The target is a DUF4440 domain-containing protein from Acidobacteriota.

Target sequence: MAATCPTNQSKEENTLVQAEQTWAKALEKHDSDVVSCLMAEEFQDTDSNGELHDRTQALAHIPQRPAYSNRLENVRARVYGDFAFVRGLNKVVDSSGKLLAQVRFTDMFVYRDGRWQAVAGQETLVTKKAP

Starting minibinder: MRELLDLPVEEIRRRLKEEAEARGEEFDNDKVFEFLKSLYEEAKRRGDEEEAEEIRLIIIRIVLKFQR

The predicted pose of the binder on its target:
């Protein structure tokens, strides 16, 4: 109900940076309730495989997520009134700390109902040849 | 493992479940990654670099599917 999602969030850039950290951690914990608060009803994400997922599909993936960690770096937000975008790098690591992939992301948020909600996401695999 | 590279991730997961069960191993979503890692390490130990690379690419596809 209304008590399950944040309200009266600030519009400062750090609030969006923290939203990304919260999102990454909730994915690790398979916490669909937290993630649902971060996604607008119209949310769509284009993943690094080139597949498009709407909010329903993205939430359905959360229980199926394999065990790995998201380590976000260089997360930066730009705020334009009720719209914002956030960029960052996700270093995806396994349980032993081995780097599995680096994914650059751009997420777009709107301020609605007292909180920032993602309306779009785009991920790009950072590629490099192994030595 | 080459036959898995272009399949939808859901079909990859289904086939990996079948393979794990054939080996007498329990399979669940939280263990998909650890199962593939074990196959990767086995291929590396055998010196089968082609199989190891195929497994690594499958791991990456699964990781990328579940980033959001």
């Amino acid at each position: 109900m209304a008590a399950t999602c944040p309200t009266n969030q600030s519009k400062e850039e750090n609030t969006l940076v923290q939203a990304e950290q919260t999102w990454a951690k909730a994915l690790e914990k398979h916490d669909s309730d937290v993630v649902s608060c971060l996604m607008a009803e119209e949310f769509q994400d284009t993943d690094s495989n080139g597949e498009l997922h709407d909010r329903t599909q993205a939430l359905a993936h959360i229980p199926q997520r394999p065990a790995y960690s998201n380590r976000l770096e260089n997360v930066r937000a730009r705020v334009y009134g009720d719209f914002a975008f956030v960029r960052g790098l996700n270093k995806v690591v396994d349980s032993s700390g081995k780097l599995l992939a680096q994914v650059r992301f751009t997420d777009m948020f709107v301020y609605r109902d007292g909180r920032w909600q993602a309306v779009a996401g785009q991920e790009t695999l950072v590629t490099k040849k192994a030595p | 493992m080459r036959e898995l590279l272009d399949l939808p991730v859901e079909e990859i997961r289904r086939r990996l479940k079948e393979e794990a069960e054939a080996r007498g191993e329990e399979f669940d979503n939280d263990k998909v990654f650890e199962f593939l890692k074990s196959l990767y390490e086995e291929a590396k130990r055998r010196g089968d670099e082609e199989e190891a690379e195929e497994i690594r690419l499958i791991i990456i596809r699964i990781v990328l599917k579940f980033q959001r």

All structures and binding effects described here come from computation rather than experiment, and may be mistaken.

The first variant is Val63Lys+Leu64Ile+Arg68Met. In the starting binder, Val63 rests against target Tyr68, Leu64 against target Ser48, Asn49 and Leu125, and Arg68 forms salt bridges with target Asp107 and Glu123. Predicted binding is reduced, so the starting design remains the incumbent. No reliable pose emerges. Methionine cannot replace the salt bridges, but any of the edits could be responsible.

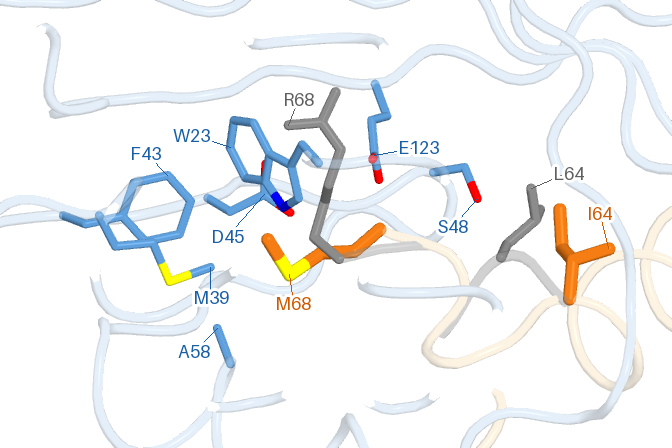
Arg68Met and Leu64Ile with target Trp23, Ser48 and Glu123; old side chains are gray, new ones orange and target residues blue. Only one of the repeated predictions is pictured each time, with dashes for its possible hydrogen bonds; the discussion ignores those that don't recur across predictions.

Arg68Phe alone changes the terminal arginine, which also lies against target Trp23 and Asp45. This variant is predicted to bind more weakly. Its placement is uncertain, but an aromatic ring seems a poor substitute for positive charge in this acidic patch.

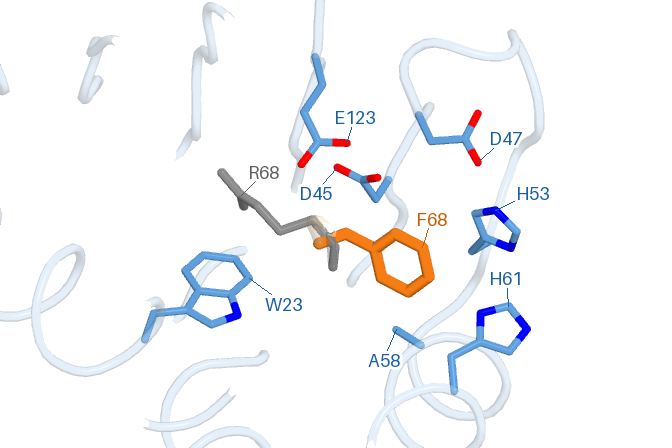
Arg68Phe with target Trp23, Asp45 and Glu123.

In Lys37Leu+Phe66Lys+Gln67Leu, the original Lys37 pairs with target Asp94, Phe66 nestles against target His61 and Gln64 through Pro66, and Gln67 hydrogen-bonds to target Tyr68. The modelled interface deteriorates and has no dependable geometry. Losing the salt bridge or the aromatic packing may contribute.

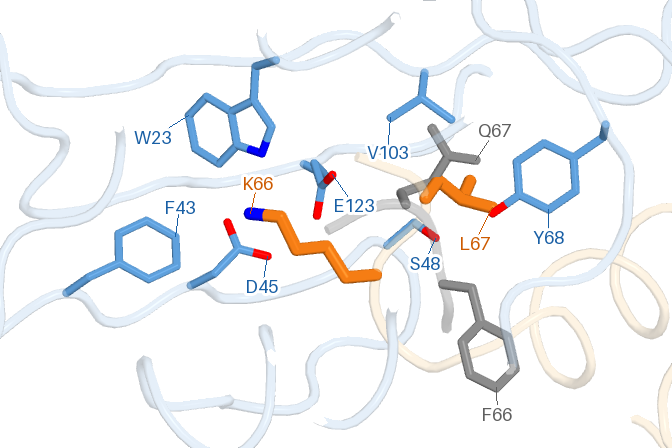
Phe66Lys and Gln67Leu with target Tyr68, Val103 and Glu123.

Arg13Gln+Asn29Val+Leu64Tyr alters Arg13, which grazes target Gln64, Asn29, which leans on it, and the leucine beside target Leu125. The combination is expected to reduce affinity. Without a trustworthy pose, the contacts cannot say why.

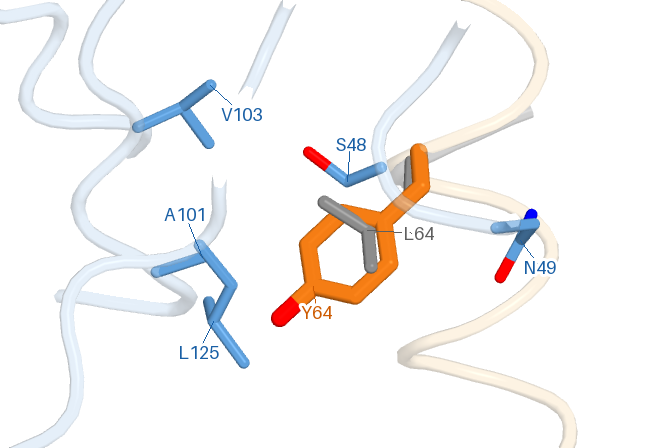
Leu64Tyr with target Ser48, Asn49 and Leu125.

Gln67Glu puts a negative charge on the binder's tail, where glutamine hydrogen-bonds to target Tyr68. Predicted binding is essentially unchanged, and the edit is not kept. The glutamate hydrogen-bonds to target Asn90 and touches target Val103 and Glu123. Repulsion from Glu123 may cancel what these contacts offer.

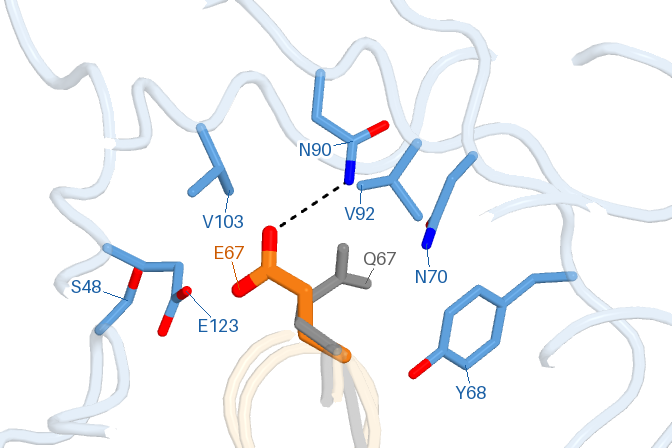
Gln67Glu with target Tyr68, Asn90, Val103 and Glu123.

Arg13Glu+Lys37Tyr+Arg68Leu changes the arginine near target Gln64 and the residues paired with target Asp94, Asp107 and Glu123. The variant is predicted to bind much more weakly. It cannot be placed with confidence, but stripping positive charge from residues that face target carboxylates is a plausible cause.

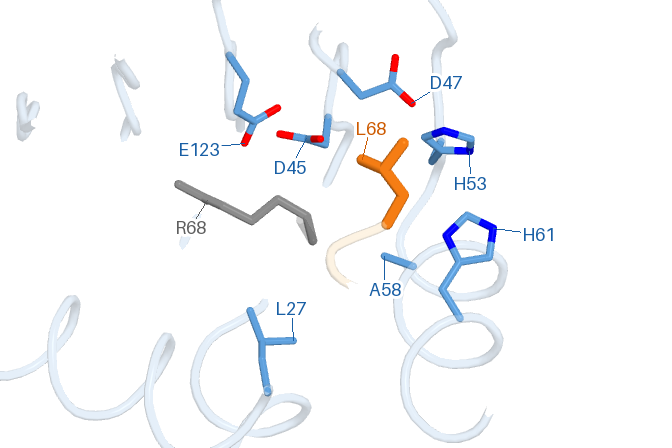
Arg68Leu, overlaid on the earlier design's pose, with target Asp45, Asp47 and Glu123.

Lys65Tyr replaces a lysine in the binder's third helix that forms a salt bridge with target Glu51 and touches target His61. The variant is predicted to bind more tightly and becomes the incumbent. The tyrosine lies against target Glu51, His53 and His61 and hydrogen-bonds to His61, while binder Arg13 gains a hydrogen bond to target Gln64. A broad ring with a polar tip probably suits these histidines better than a flexible cation does.

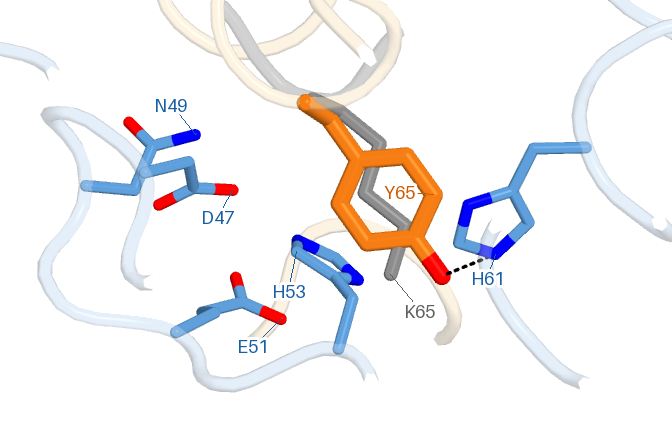
Lys65Tyr with target Glu51, His53 and His61.

Asp30Glu+Phe66Lys lengthens an aspartate that hydrogen-bonds to the backbone of target Ala67 and replaces the ring lying against target His61 and Gln64 through Pro66. Predicted binding is reduced. Glu30 only brushes the target, while Lys66 shifts toward target Asp47, His53 and Gln57, and binder Leu64 loses touch with target Leu125. The phenylalanine may help seat the helix, though its effect is not isolated.

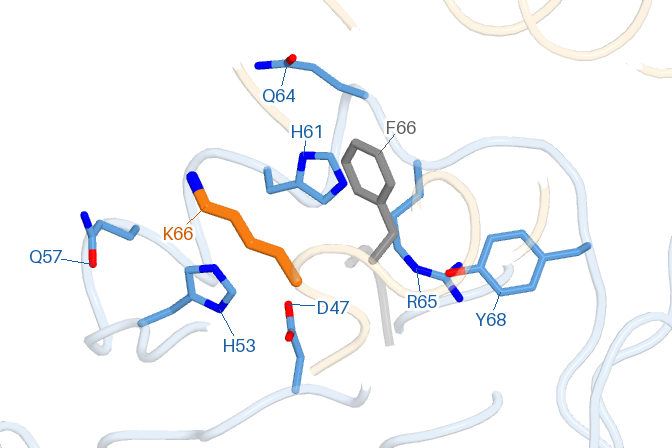
Phe66Lys with target Asp47, His53, Gln57 and His61.

Ala22Arg+Asn29Asp+Asp30Ser+Leu64Phe spans all three helices. Ala22 has no consistent partner, Asn29 and Asp30 hydrogen-bond to the target backbone at Gln64 and Ala67, and Leu64 meets target Ser48, Asn49 and Leu125. The modelled interface improves, and all four edits are carried forward. Phe64 keeps Ser48 and Leu125 and reaches target Asp47, Val103 and Glu123, while Ser30 forms a backbone-to-backbone hydrogen bond with Ala67. The larger ring may cover this surface more fully, but the credit cannot be divided among the edits.

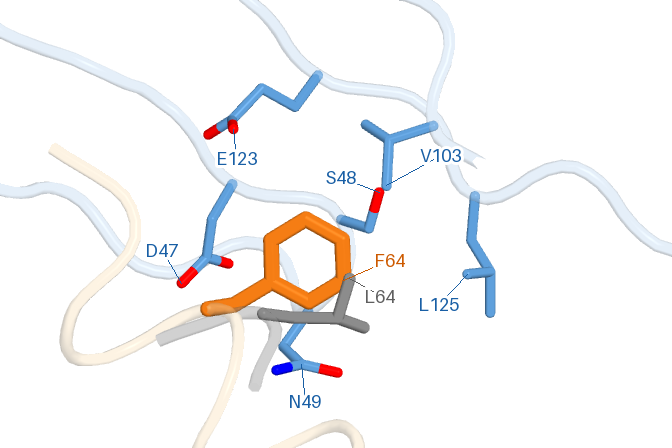
Leu64Phe with target Asp47, Ser48, Val103, Glu123 and Leu125.

Ile62Leu+Val63Pro+Phe64Leu+Tyr65Phe rewrites a turn of the third helix. Ile62 skims target Pro66 and Tyr68, Val63 has a backbone hydrogen bond with that tyrosine, Phe64 covers target Val103 and Leu125, and Tyr65 bonds to target His61. These edits are predicted to diminish binding sharply. No credible pose results. Proline lacks an amide hydrogen and may distort the helix, and phenylalanine at 65 has no hydroxyl to offer the histidine.

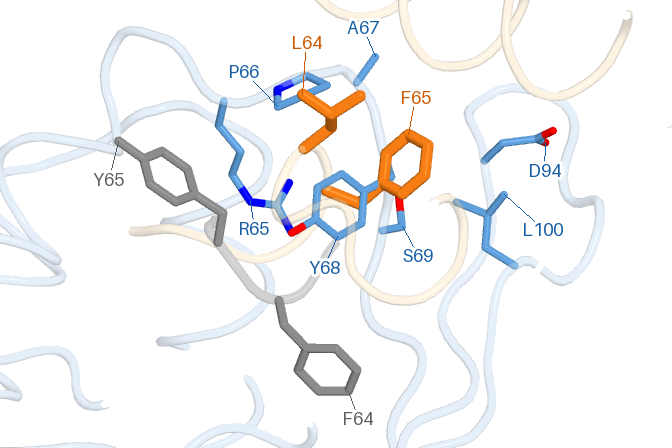
Phe64Leu and Tyr65Phe, overlaid on the earlier design's pose, with target Pro66, Tyr68 and Leu100.

Phe27Gln+Phe35Tyr+Glu54Ala changes residues that make no lasting contact with the target. Together they are expected to enhance affinity, and the variant becomes the incumbent. The new side chains also stay off the interface, but binder Glu41 gains a salt bridge with target Lys98, and Ser30 loses its bond to target Ala67. Direct contacts do not explain the gain; a shift in how the binder's helices sit is one possibility.

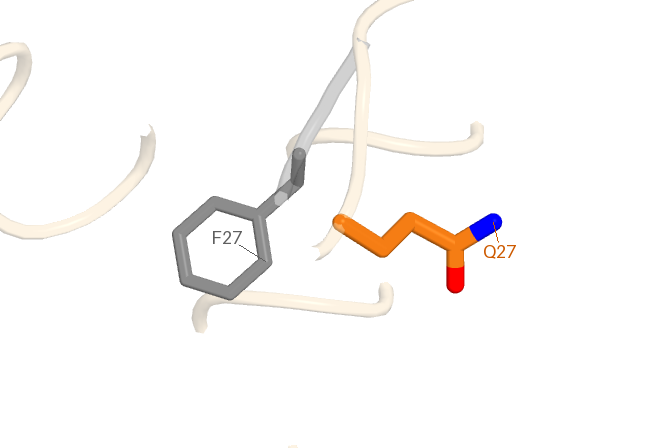
Phe27Gln, with the old binder overlaid on the new pose and no target residue near enough to draw.

In Ile60Leu+Arg61Lys, the outgoing isoleucine lightly contacts target Leu100, and the arginine hydrogen-bonds to target Asn49 through both backbone and side chain. Predicted binding is improved, and both edits are kept. Leu60 grazes target Leu100 and Ala101, while Lys61 retains the backbone bond and rests on Asn49. These small differences give no clear reason for the result.

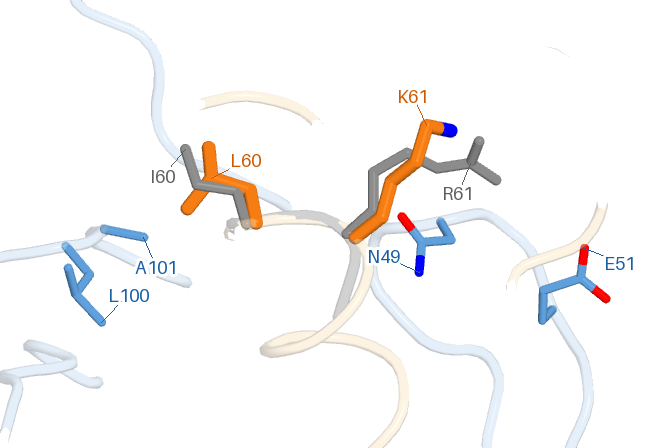
Arg61Lys and Ile60Leu with target Asn49, Leu100 and Ala101.

Asp29Leu+Leu60Ile+Tyr65Glu alters the aspartate resting on target Gln64, the leucine near target Ala101 and the tyrosine against target His53 and His61. The modelled interface deteriorates markedly. Leu29 finds target Pro66 and Ile60 meets target Ala101 and Leu125, but Glu65 touches only His53. Losing the ring and its bonds to His61 is a likely cost, perhaps compounded by negative charge near target Asp47 and Glu51, although the other edits may contribute.

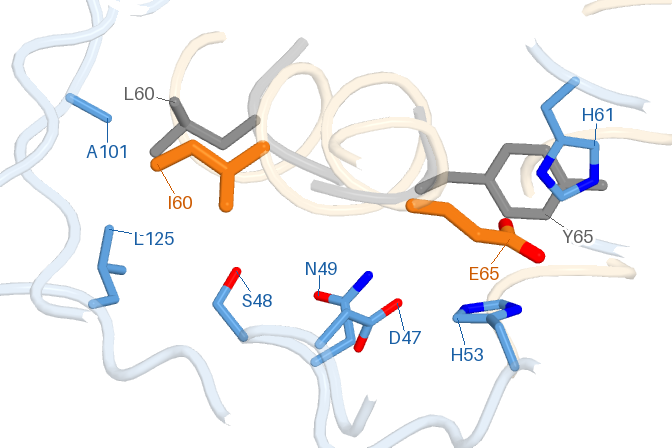
Tyr65Glu and Leu60Ile with target His53, His61, Ala101 and Leu125.

Next is Phe33Met+Tyr40Phe+Val63Glu+Phe64Met. In the incumbent, Phe33 lies on target Pro66, Tyr40 just reaches target Lys98, Val63 sits against target Tyr68, and Phe64 touches target Ser48, Asn49, Ala101 and Leu125. Predicted binding is greatly reduced. Met33 and Phe40 hold no stable contact, Glu63 hydrogen-bonds to Tyr68 in place of the backbone bond, and Met64 keeps only Ala101. Flexible methionines probably cannot reproduce the broad packing of the rings, though no edit is tested separately.

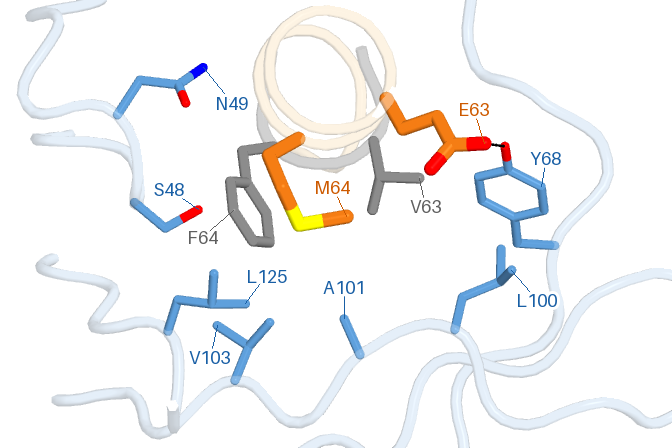
Phe64Met and Val63Glu with target Ser48, Tyr68, Ala101 and Leu125.

Asp29Gln exchanges the aspartate against target Gln64 for a longer, neutral side chain. This edit is expected to reduce affinity. Gln29 has no steady partner, and neighbouring binder Ser30 loses its hydrogen bond to the backbone of target Arg65. That bond also disappears in the variant carrying Leu29, suggesting that the short aspartate helps position the second helix against this target loop.

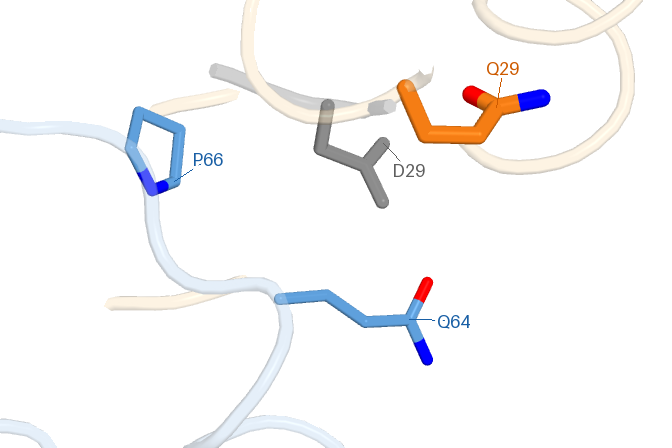
Asp29Gln with target Gln64 and Pro66.

Ser30Ile+Lys61Arg+Gln67Leu replaces the serine bonded to the backbone of target Arg65, the lysine on target Asn49, and the glutamine that now hydrogen-bonds to target Tyr68 and Asn70. The combination is predicted to boost binding and is adopted. Ile30 leans on target Gln64, and Arg61 restores the side-chain bond to Asn49. Leu67 settles against target Asn70, Val92 and Val103, with backbone hydrogen bonds to Arg65 and Asn70. Leucine plausibly suits these nonpolar valines, but Gln67Leu also appears in the earlier variant with Lys37Leu and Phe66Lys, whose predicted binding falls, so its own contribution is unresolved.

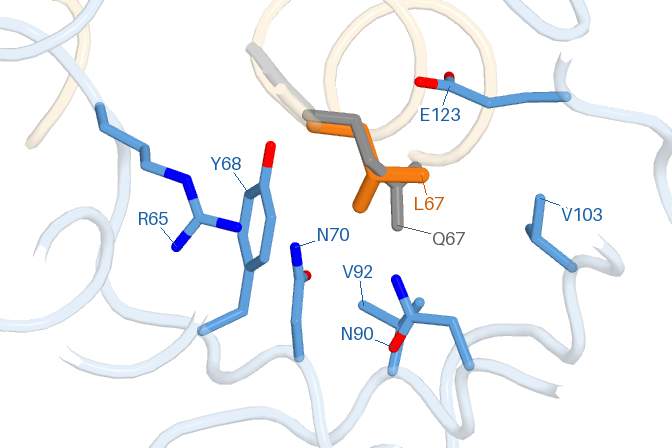
Gln67Leu with target Arg65, Asn70, Val92 and Val103.

This last variant is the best overall and is predicted to bind far more tightly than the starting design. It carries Ala22Arg+Phe27Gln+Asn29Asp+Asp30Ile+Phe35Tyr+Glu54Ala+Ile60Leu+Leu64Phe+Lys65Tyr+Gln67Leu, and its interface is modelled with confidence.

Final minibinder: MRELLDLPVEEIRRRLKEEAERRGEEQDDIKVFEYLKSLYEEAKRRGDEEEAEAIRLIILRIVFYFLR

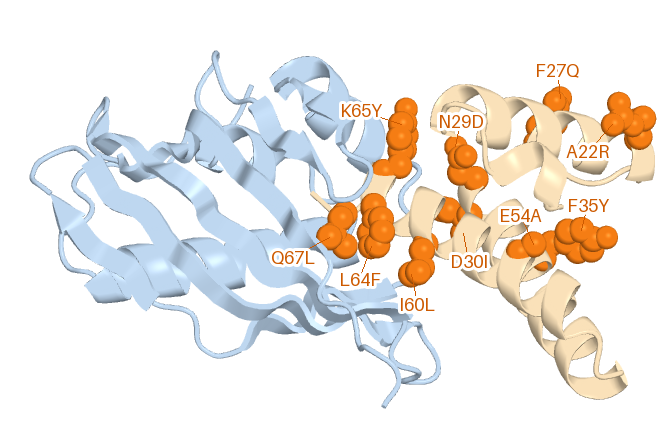
The final complex, with the target pale blue, the binder pale orange and side chains that differ from the start as orange spheres.

The predictions favor an interface carried by the end of the binder's third helix and its tail. They prefer phenylalanine at 64 against target Ser48, Asn49 and Leu125, tyrosine at 65 against target His53 and His61, and phenylalanine at 66 along the target loop from Gln64 to Pro66. Aliphatic residues flank these rings, with Val63 on target Tyr68 and Leu67 on target Val92 and Val103. Position 68 calls for arginine, which pairs with target Glu20, Asp107 and Glu123. The second helix adds support through Asp29 and Ile30 on target Gln64, Phe33 on target Pro66 and Tyr68, and salt bridges from Lys37 to target Asp94 and from Glu41 to target Lys98.

Single edits support Tyr65, Arg68 and Asp29 most directly, while the other preferences rest on combined edits or modelled contacts. The predictions argue against hydrophobic residues at 68, charged residues at 65 and a longer side chain at 29. Less certainly, they disfavor lysine at 66, charge or proline at 63, methionine at 33 or 64, and loss of the positive charge at 37.